# Editing a nanobody against a Paenibacillus OmpR/PhoB-type domain protein

The target was an OmpR/PhoB-type domain-containing protein from Paenibacillus.

Target sequence: MKINFNSIRILEEVIVGKNLSFHFAGHYIVRNGEVNLLTLTENKLLVFFITNIGKRISIKEIIKYMEKHSLYCSEQNLYVYISRLRKKLENDPKNPEFLINMRPGYIFLLENSNEHTT

Starting nanobody, numbered sequentially along the chain: QVQLVESGGGLVQAGGSLRLSCAASGFTNPVWRMEWYRQAPGKEREGVAAIQLGGHGTRYADSVKGRFTISRDNAKNTVYLQMNSLKPEDTAVYYCNVKTISEDGIVDNYWGQGTQVTVSA

Predicted starting complex, target first:
Amino acid sequence: MKINFNSIRILEEVIVGKNLSFHFAGHYIVRNGEVNLLTLTENKLLVFFITNIGKRISIKEIIKYMEKHSLYCSEQNLYVYISRLRKKLENDPKNPEFLINMRPGYIFLLENSNEHTT
Amino acid sequence: QVQLVESGGGLVQAGGSLRLSCAASGFTNPVWRMEWYRQAPGKEREGVAAIQLGGHGTRYADSVKGRFTISRDNAKNTVYLQMNSLKPEDTAVYYCNVKTISEDGIVDNYWGQGTQVTVSA
Repeated sequence: MKINFNSIRILEEVIVGKNLSFHFAGHYIVRNGEVNLLTLTENKLLVFFITNIGKRISIKEIIKYMEKHSLYCSEQNLYVYISRLRKKLENDPKNPEFLINMRPGYIFLLENSNEHTT
Repeated sequence: QVQLVESGGGLVQAGGSLRLSCAASGFTNPVWRMEWYRQAPGKEREGVAAIQLGGHGTRYADSVKGRFTISRDNAKNTVYLQMNSLKPEDTAVYYCNVKTISEDGIVDNYWGQGTQVTVSA
């Protein structure tokens, strides 16, 4: 199926940064034109971060959210999920721009927006 | 209670400018995207411009690129559509659409009542 990028359509996407988008209904990320599939767990976790942009989410809160949605999550496997998400989102997973450590948890940021006021 | 208030429409001569506003309030889920649509008599509703309210991202219909600019004012929770070099073909009712997303990943759409833009030759 071709996606028409030259006209406005209702797409279930979030623009994370330049050439980087999260397609939450389709369970994938597009980075520099390449599609990266997400597992059900990775997709649900990223939705949680997107609905809390700019807010620190503690590890406890993440575990509670995942349990609410019948997904297994412990502190140990959360570290693995975060690592896998970073590999798909970040230009350099070792120096993340979007999914950042913020003790006692994480914060998700979008690329800086330009504000236009008149 | 969710409210969308559009304003700024009117009658203008070809080549002129108008600025539309859409003020949004009363949302309990994050607003992630606001869009402008238009519908001329006898035509299907079409997308005009979109802006993502978190981060950076805008999109435009090909017919308005270079003439229309979408922007936002976070302090007023308001999105604007600056329309320059207006043509009679731009005559339509312009609608604001707000998209929210719940933590469950459920998307909701909210529509304004519309504001008339009329461009005379």

All structures, and all judgments of whether an edit raised, lowered or preserved binding, were computed rather than measured.

## Candidate 1: P30F and D108T

The binder's P30, in CDR1, only grazed target T51, and its D108, in CDR3, had no steady partner. Should the binder carry P30F and D108T, the prediction ran, its affinity would rise, and both edits were kept.

F30 packed against target T51 and I53. The pose shifted, adding hydrogen bonds from binder Q52 to the target's E13 backbone and from binder E103 to target N52. The ring probably covered nonpolar surface that proline could not reach, though its effect was not separated from that of T108, which made no steady contact.

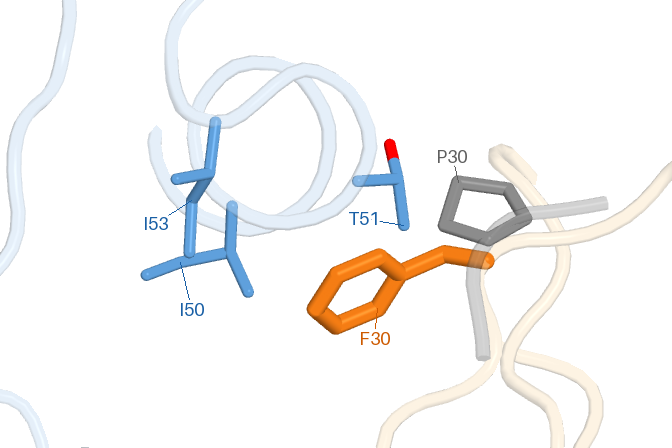
P30F beside target I50, T51 and I53, with the old side chain gray, the new one orange and target residues blue. Throughout, dashed lines are the polar contacts of just the one model drawn; the discussion ignores those that don't recur across predictions.

## Candidate 2: S102D and N109P

In CDR3, S102 brushed target V47 and T51, and N109 brushed target I10. With S102D and N109P, the binder ranked alongside the best design so far in predicted binding, and neither edit was kept.

The pose moved, but D102 stayed as peripheral as the serine, and P109 had no steady partner. Both positions seemed to contribute little.

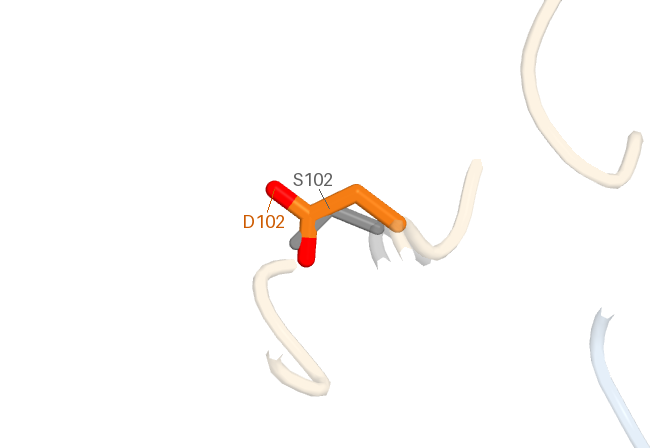
S102D, with no target residue near enough to be drawn.

## Candidate 3: F30P and E103P

The binder's F30 lay against target T51 and I53. Its E103 rested on target F48 and hydrogen-bonded to target N52 and, through its own backbone, to target Y65. For proline at both positions, the predicted call was sharply reduced binding.

No reliable pose emerged, so there were no new contacts to read. Removing the ring while constraining CDR3 may have undone two supports at once.

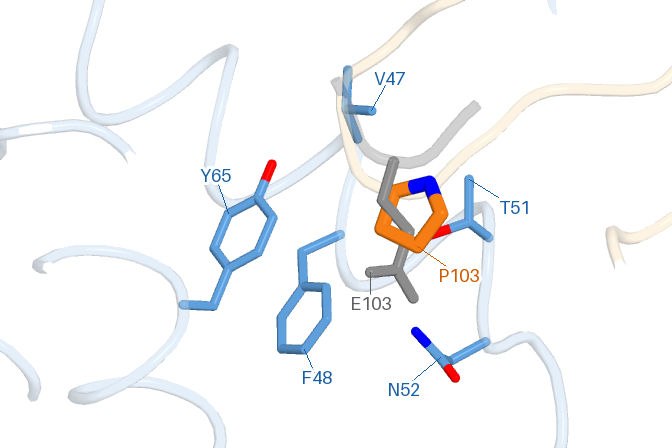
E103P with target V47, F48, T51, N52 and Y65.

## Candidate 4: L53I and V107I

L53, in CDR2, skimmed target I53 and L110, while V107, in CDR3, sat against target F24. The variant with isoleucine at both sites was modelled as a worse binder than the best design so far.

In a shifted pose, binder I53 packed against target L110, and binder I107 reached target E12 as well as F24. These added contacts did not explain the decline.

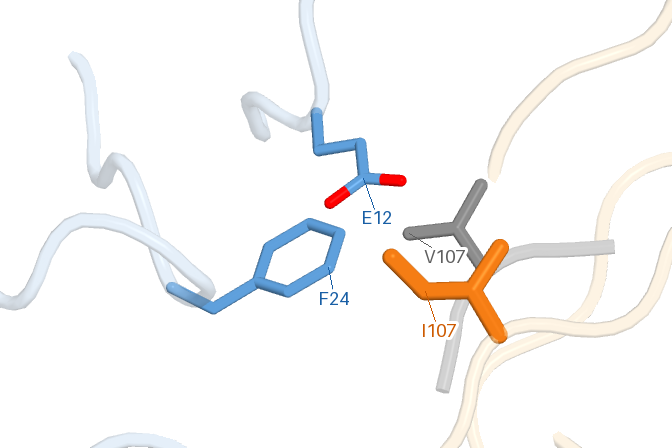
V107I with target E12 and F24.

## Candidate 5: I101L

I101, in CDR3, lay against target F24 and T51. When I101L was applied, predicted binding strengthened greatly, and the edit was carried forward.

Leucine kept the same partners, but the pose adjusted, bringing binder F30 onto target I50 and binder Y37 onto target F5. Because the two side chains are isomers, shape was the likely cause: moving the branch one carbon away from the backbone may have let the surfaces seat better.

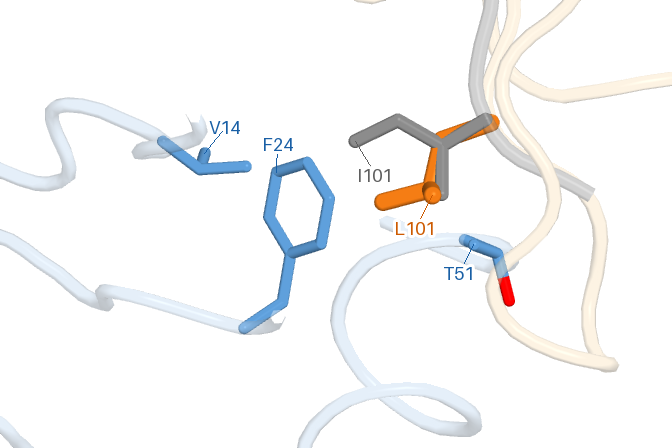
I101L with target V14, F24 and T51.

## Candidate 6: G47R

The framework residue G47 made only glancing contact with target N4 and I8. Should the binder carry G47R, its affinity was expected to hold steady, so glycine stayed.

The arginine merely brushed target R9. The pose moved, parting binder F30 from target I53 and binder Y37 from target F5, and the contacts did not show why those losses were tolerated.

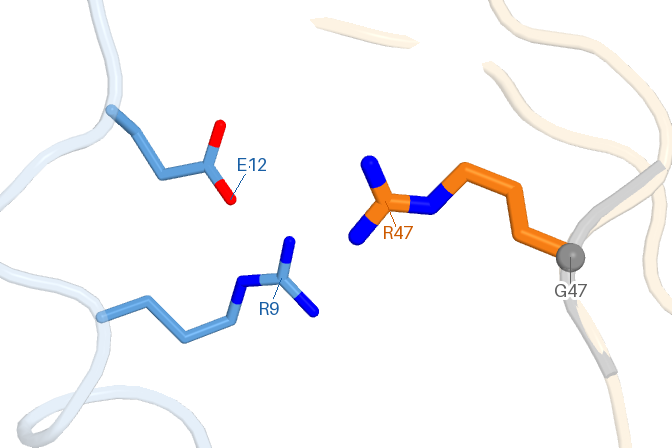
G47R with target R9 and E12, the old binder laid onto the new pose.

## Candidate 7: I51Q, L53A and D104E

In CDR2, I51 had no steady partner and L53 leaned on target L110. In CDR3, D104 formed a salt bridge with target K68 and a hydrogen bond with target H69. With I51Q, L53A and D104E, the binder ranked above the best design so far in predicted binding, and all three were kept.

Q51 still had no steady partner, while A53 only grazed target L110 and E104 target H69. The gains lay elsewhere in a shifted pose: the backbones of binder G47 and G54 hydrogen-bonded to target N6 and S113 respectively, and binder W32 traded target L11 and V14 for I3. Binder H56 left target G17. The reseating probably outweighed the lost salt bridge, but no single edit could be credited.

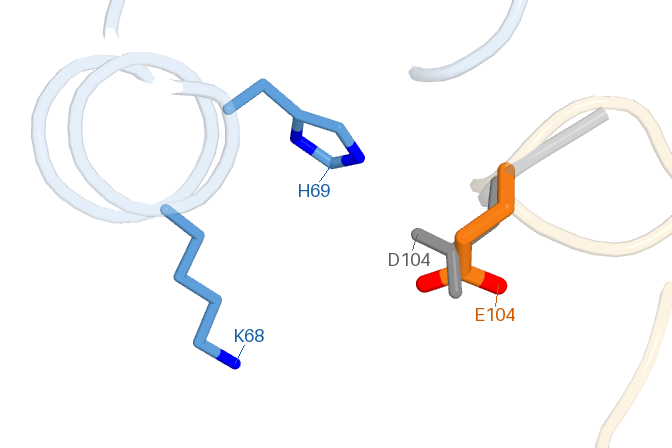
D104E with target K68 and H69.

## Candidate 8: A49G, G55N and E103F

Framework A49 skimmed target F5, the backbone of G55 in CDR2 bonded to target S113, and binder E103 held target F48, N52 and Y65. The predicted call on A49G, G55N and E103F together was much weaker binding.

G49 remained marginal, and N55 lost the bond to target S113. F103 lay against target Y65 and H69, keeping the backbone bond but giving up F48 and N52. Lost hydrogen bonds in both loops plausibly cost more than the ring returned.

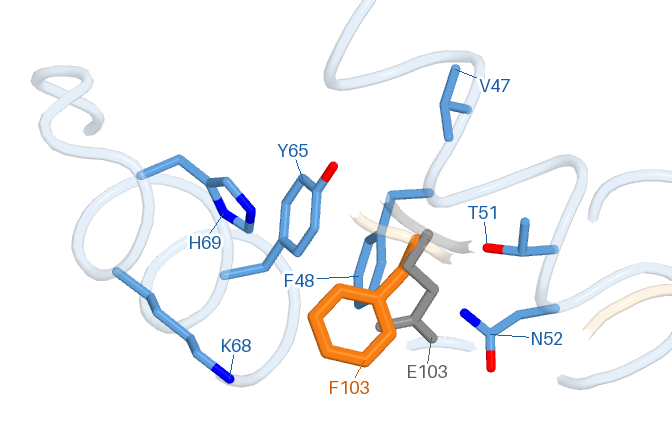
E103F with target F48, N52, Y65 and H69 among its neighbours.

## Candidate 9: A53Y, G54R and L101I

Binder A53 brushed target L110, the binder's G54 backbone bonded to target S113, and its L101 rested on target F24 and T51. The A53Y, G54R and L101I variant was computed to be a far worse binder than the best design so far.

Neither large CDR2 side chain found more than a glancing contact, and position 54 lost its hydrogen bonds. I101 retained target F24 but not T51. Reversing I101L probably contributed, though the CDR2 edits may have shared the cost.

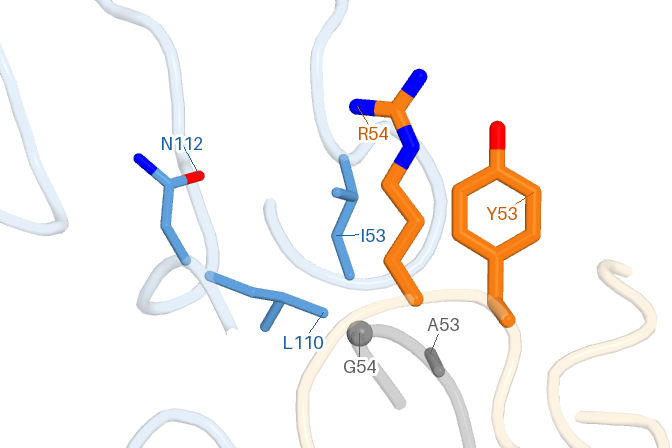
G54R and A53Y with target I53, L110 and N112.

## Candidate 10: E103P, G105S and V107N

Within CDR3, E103 engaged target F48, N52 and Y65, G105 grazed target V47, and V107 lay against target M1 and F24. When E103P, G105S and V107N were applied, modelled binding weakened greatly.

P103 packed against target V47, T51 and Y65 and made a backbone bond to target K44. S105 had no steady partner, and N107 turned to hydrogen-bond with target E12. These new contacts apparently could not replace the glutamate's hold and the valine's nonpolar packing.

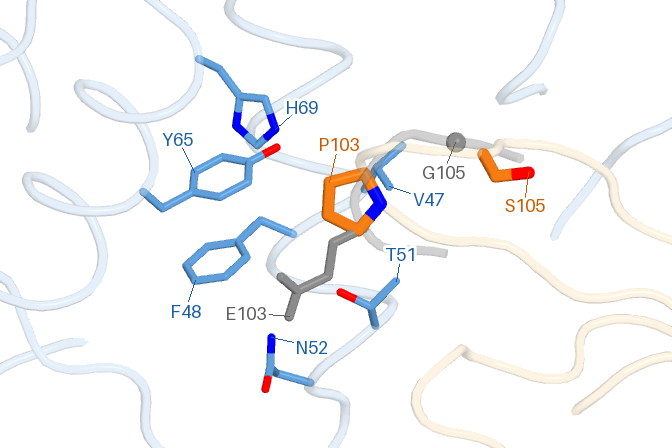
E103P and G105S with target V47, F48, T51, N52, Y65 and H69.

## Candidate 11: G55Q and E103D

The binder's G55 supplied a backbone bond to target S113, and its E103 reached target F48, N52 and Y65. Should the binder carry G55Q and E103D, its affinity was predicted to fall.

Q55 lost that bond and only brushed target E115. D103 stayed with target Y65 and gained a salt bridge to K68, but left F48 and N52. Aspartate keeps the charge on a shorter chain, so reach may have mattered, although G55Q confounded the comparison.

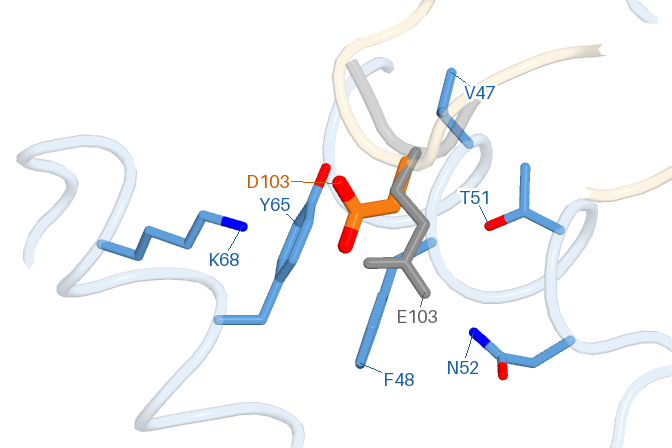
E103D with target V47, F48, T51, N52, Y65 and K68.

## Candidate 12: G54P and G105A

Binder G54 bonded through its backbone to target S113, and binder G105 skimmed target V47. With G54P and G105A, the binder ranked far below the best design so far in expected affinity.

P54 packed against target I53 and L110, and A105 against target V47. However, position 54 lost its bonds, and the shifted pose drew binder F30 off target I50 and I53. Proline lacks an amide hydrogen and restricts the backbone, making it a plausible cause, though it was not tested alone.

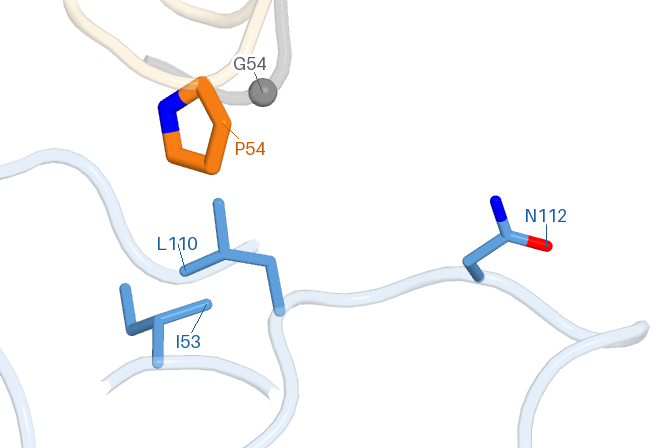
G54P with target I53, L110 and N112.

## Candidate 13: E103Y

Here binder E103, the partner of target F48, N52 and Y65, was changed alone. The predicted call on E103Y was a large loss of binding.

Tyrosine kept the backbone bond to target Y65, lay against Y65 and H69, and hydrogen-bonded to K68, while binder G54 lost a bond to target S113. Like every replacement at 103 that gave a reliable pose, it abandoned target F48 and N52, which suggested that those were the contacts that mattered.

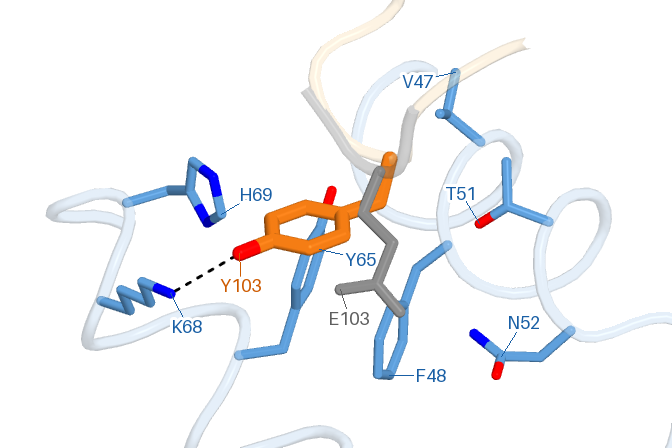
E103Y with target residues including F48, N52, Y65, K68 and H69.

## Candidate 14: G47I, L101Y and V107M

The binder's G47 backbone bonded to target N6. Its L101 and V107 shared target F24 and also touched target T51 and M1 respectively. The G47I, L101Y and V107M variant was predicted to be a far worse binder than the best design so far.

The complex could not be placed with confidence. All three edits added bulk, so crowding was possible, but there were no contacts to confirm it.

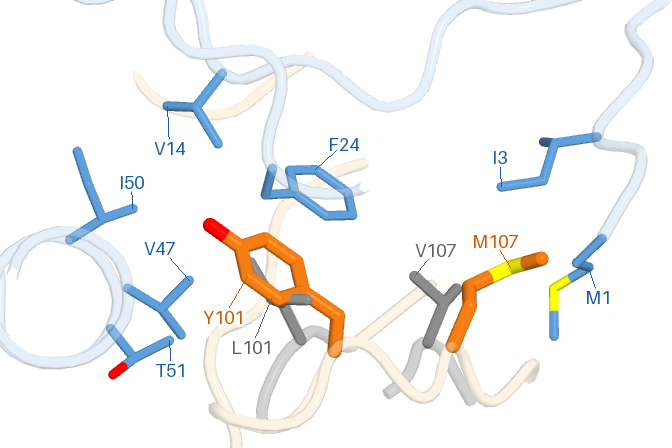
V107M and L101Y near target M1, F24 and T51, the variant laid onto the earlier design's pose.

## Candidate 15: A50I

A50, in CDR2, sat against target F5. When A50I was applied, the hold on the target was expected to weaken.

The isoleucine touched both F5 and I10 of the target. Surrounding contacts rearranged, and despite some gains, binder W32 lost target I3, binder R33 lost target I10, and binder G47 lost its bond to target N6. The larger side chain probably disturbed the seating of the target's N-terminal loop.

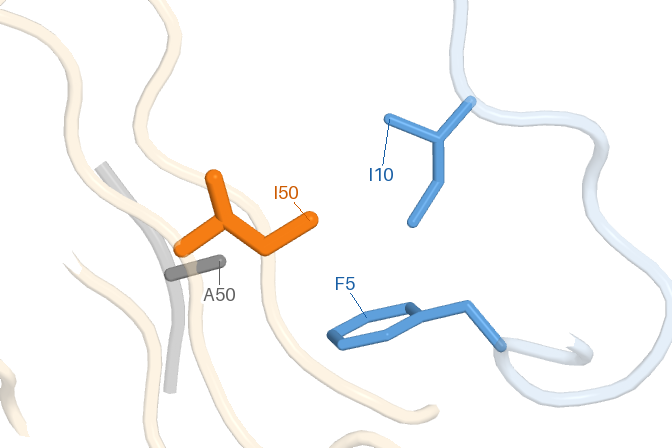
A50I with target F5 and I10.

## Candidate 16: A50L

The same alanine, resting on target F5, was changed to leucine. Should the binder carry A50L, its computed affinity would fall steeply.

Leucine found no steady partner in the shifted pose. Binder W32 and G47 again lost target I3 and N6, and binder G54 lost a bond to target S113. Together with A50I, this suggested room for a methyl group but not for a bulky branched chain.

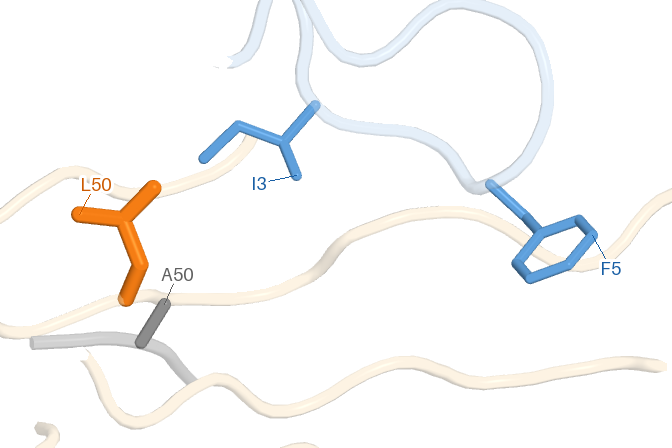
A50L with target I3 and F5.

## Candidate 17: G47R

G47R was tried again, now in a design whose G47 backbone bonded to target N6. With this edit, the binder ranked below the best design so far in predicted binding.

Arginine packed against target F5 and I10 and bonded to the F5 backbone, but the N6 bond disappeared. So did the bonds from binder Q52 to target E13 and from binder G55 to target S113. An edit that had been neutral in candidate 6 probably became costly because the newer pose made use of the glycine.

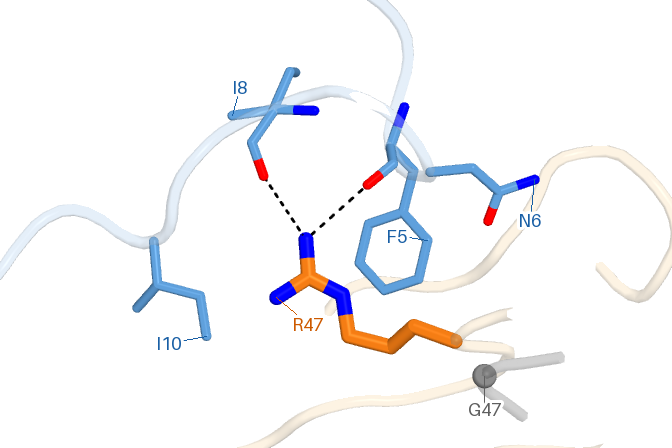
G47R with target F5, N6, I8 and I10.

## The design with P30F, I51Q, L53A, I101L, D104E and D108T

Candidate 7, which included the edits of candidates 1 and 5, was the best overall. It was predicted to bind far better than the starting nanobody, with a confidently modelled interface.

Final sequence: QVQLVESGGGLVQAGGSLRLSCAASGFTNFVWRMEWYRQAPGKEREGVAAQQAGGHGTRYADSVKGRFTISRDNAKNTVYLQMNSLKPEDTAVYYCNVKTLSEEGIVTNYWGQGTQVTVSA

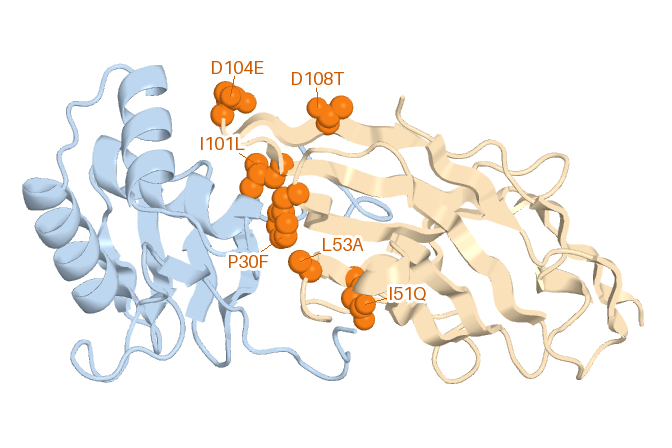
The whole final complex, with the target pale blue, the binder pale orange and side chains that differ from the start as orange spheres.

## What this target wants from a binder

The predictions favored well-fitted nonpolar side chains over target F24 and the stretch from I50 to I53. The clearest case was leucine rather than isoleucine at binder position 101. Phenylalanine at 30 and valine at 107 had support only from combined edits. At binder position 103 they favored glutamate, the only residue tried that reached target F48 and N52.

Elsewhere they favored small binder residues: alanine at 50 against target F5, and glycines at 47, 54 and 55, whose backbones bonded to target N6 and S113. The binder's aromatic W32 and hydrogen-bonding Q52 held the target strand around E13, supported on either side by binder R33, H56, R59 and K99, though none of these was edited.

The predictions argued against bulk at binder positions 47 and 50 in the final pose, against replacing E103 and, less directly, against replacing the CDR2 glycines. Extra contacts at an edited site were a poor guide, since they often came at the expense of packing and backbone hydrogen bonds elsewhere.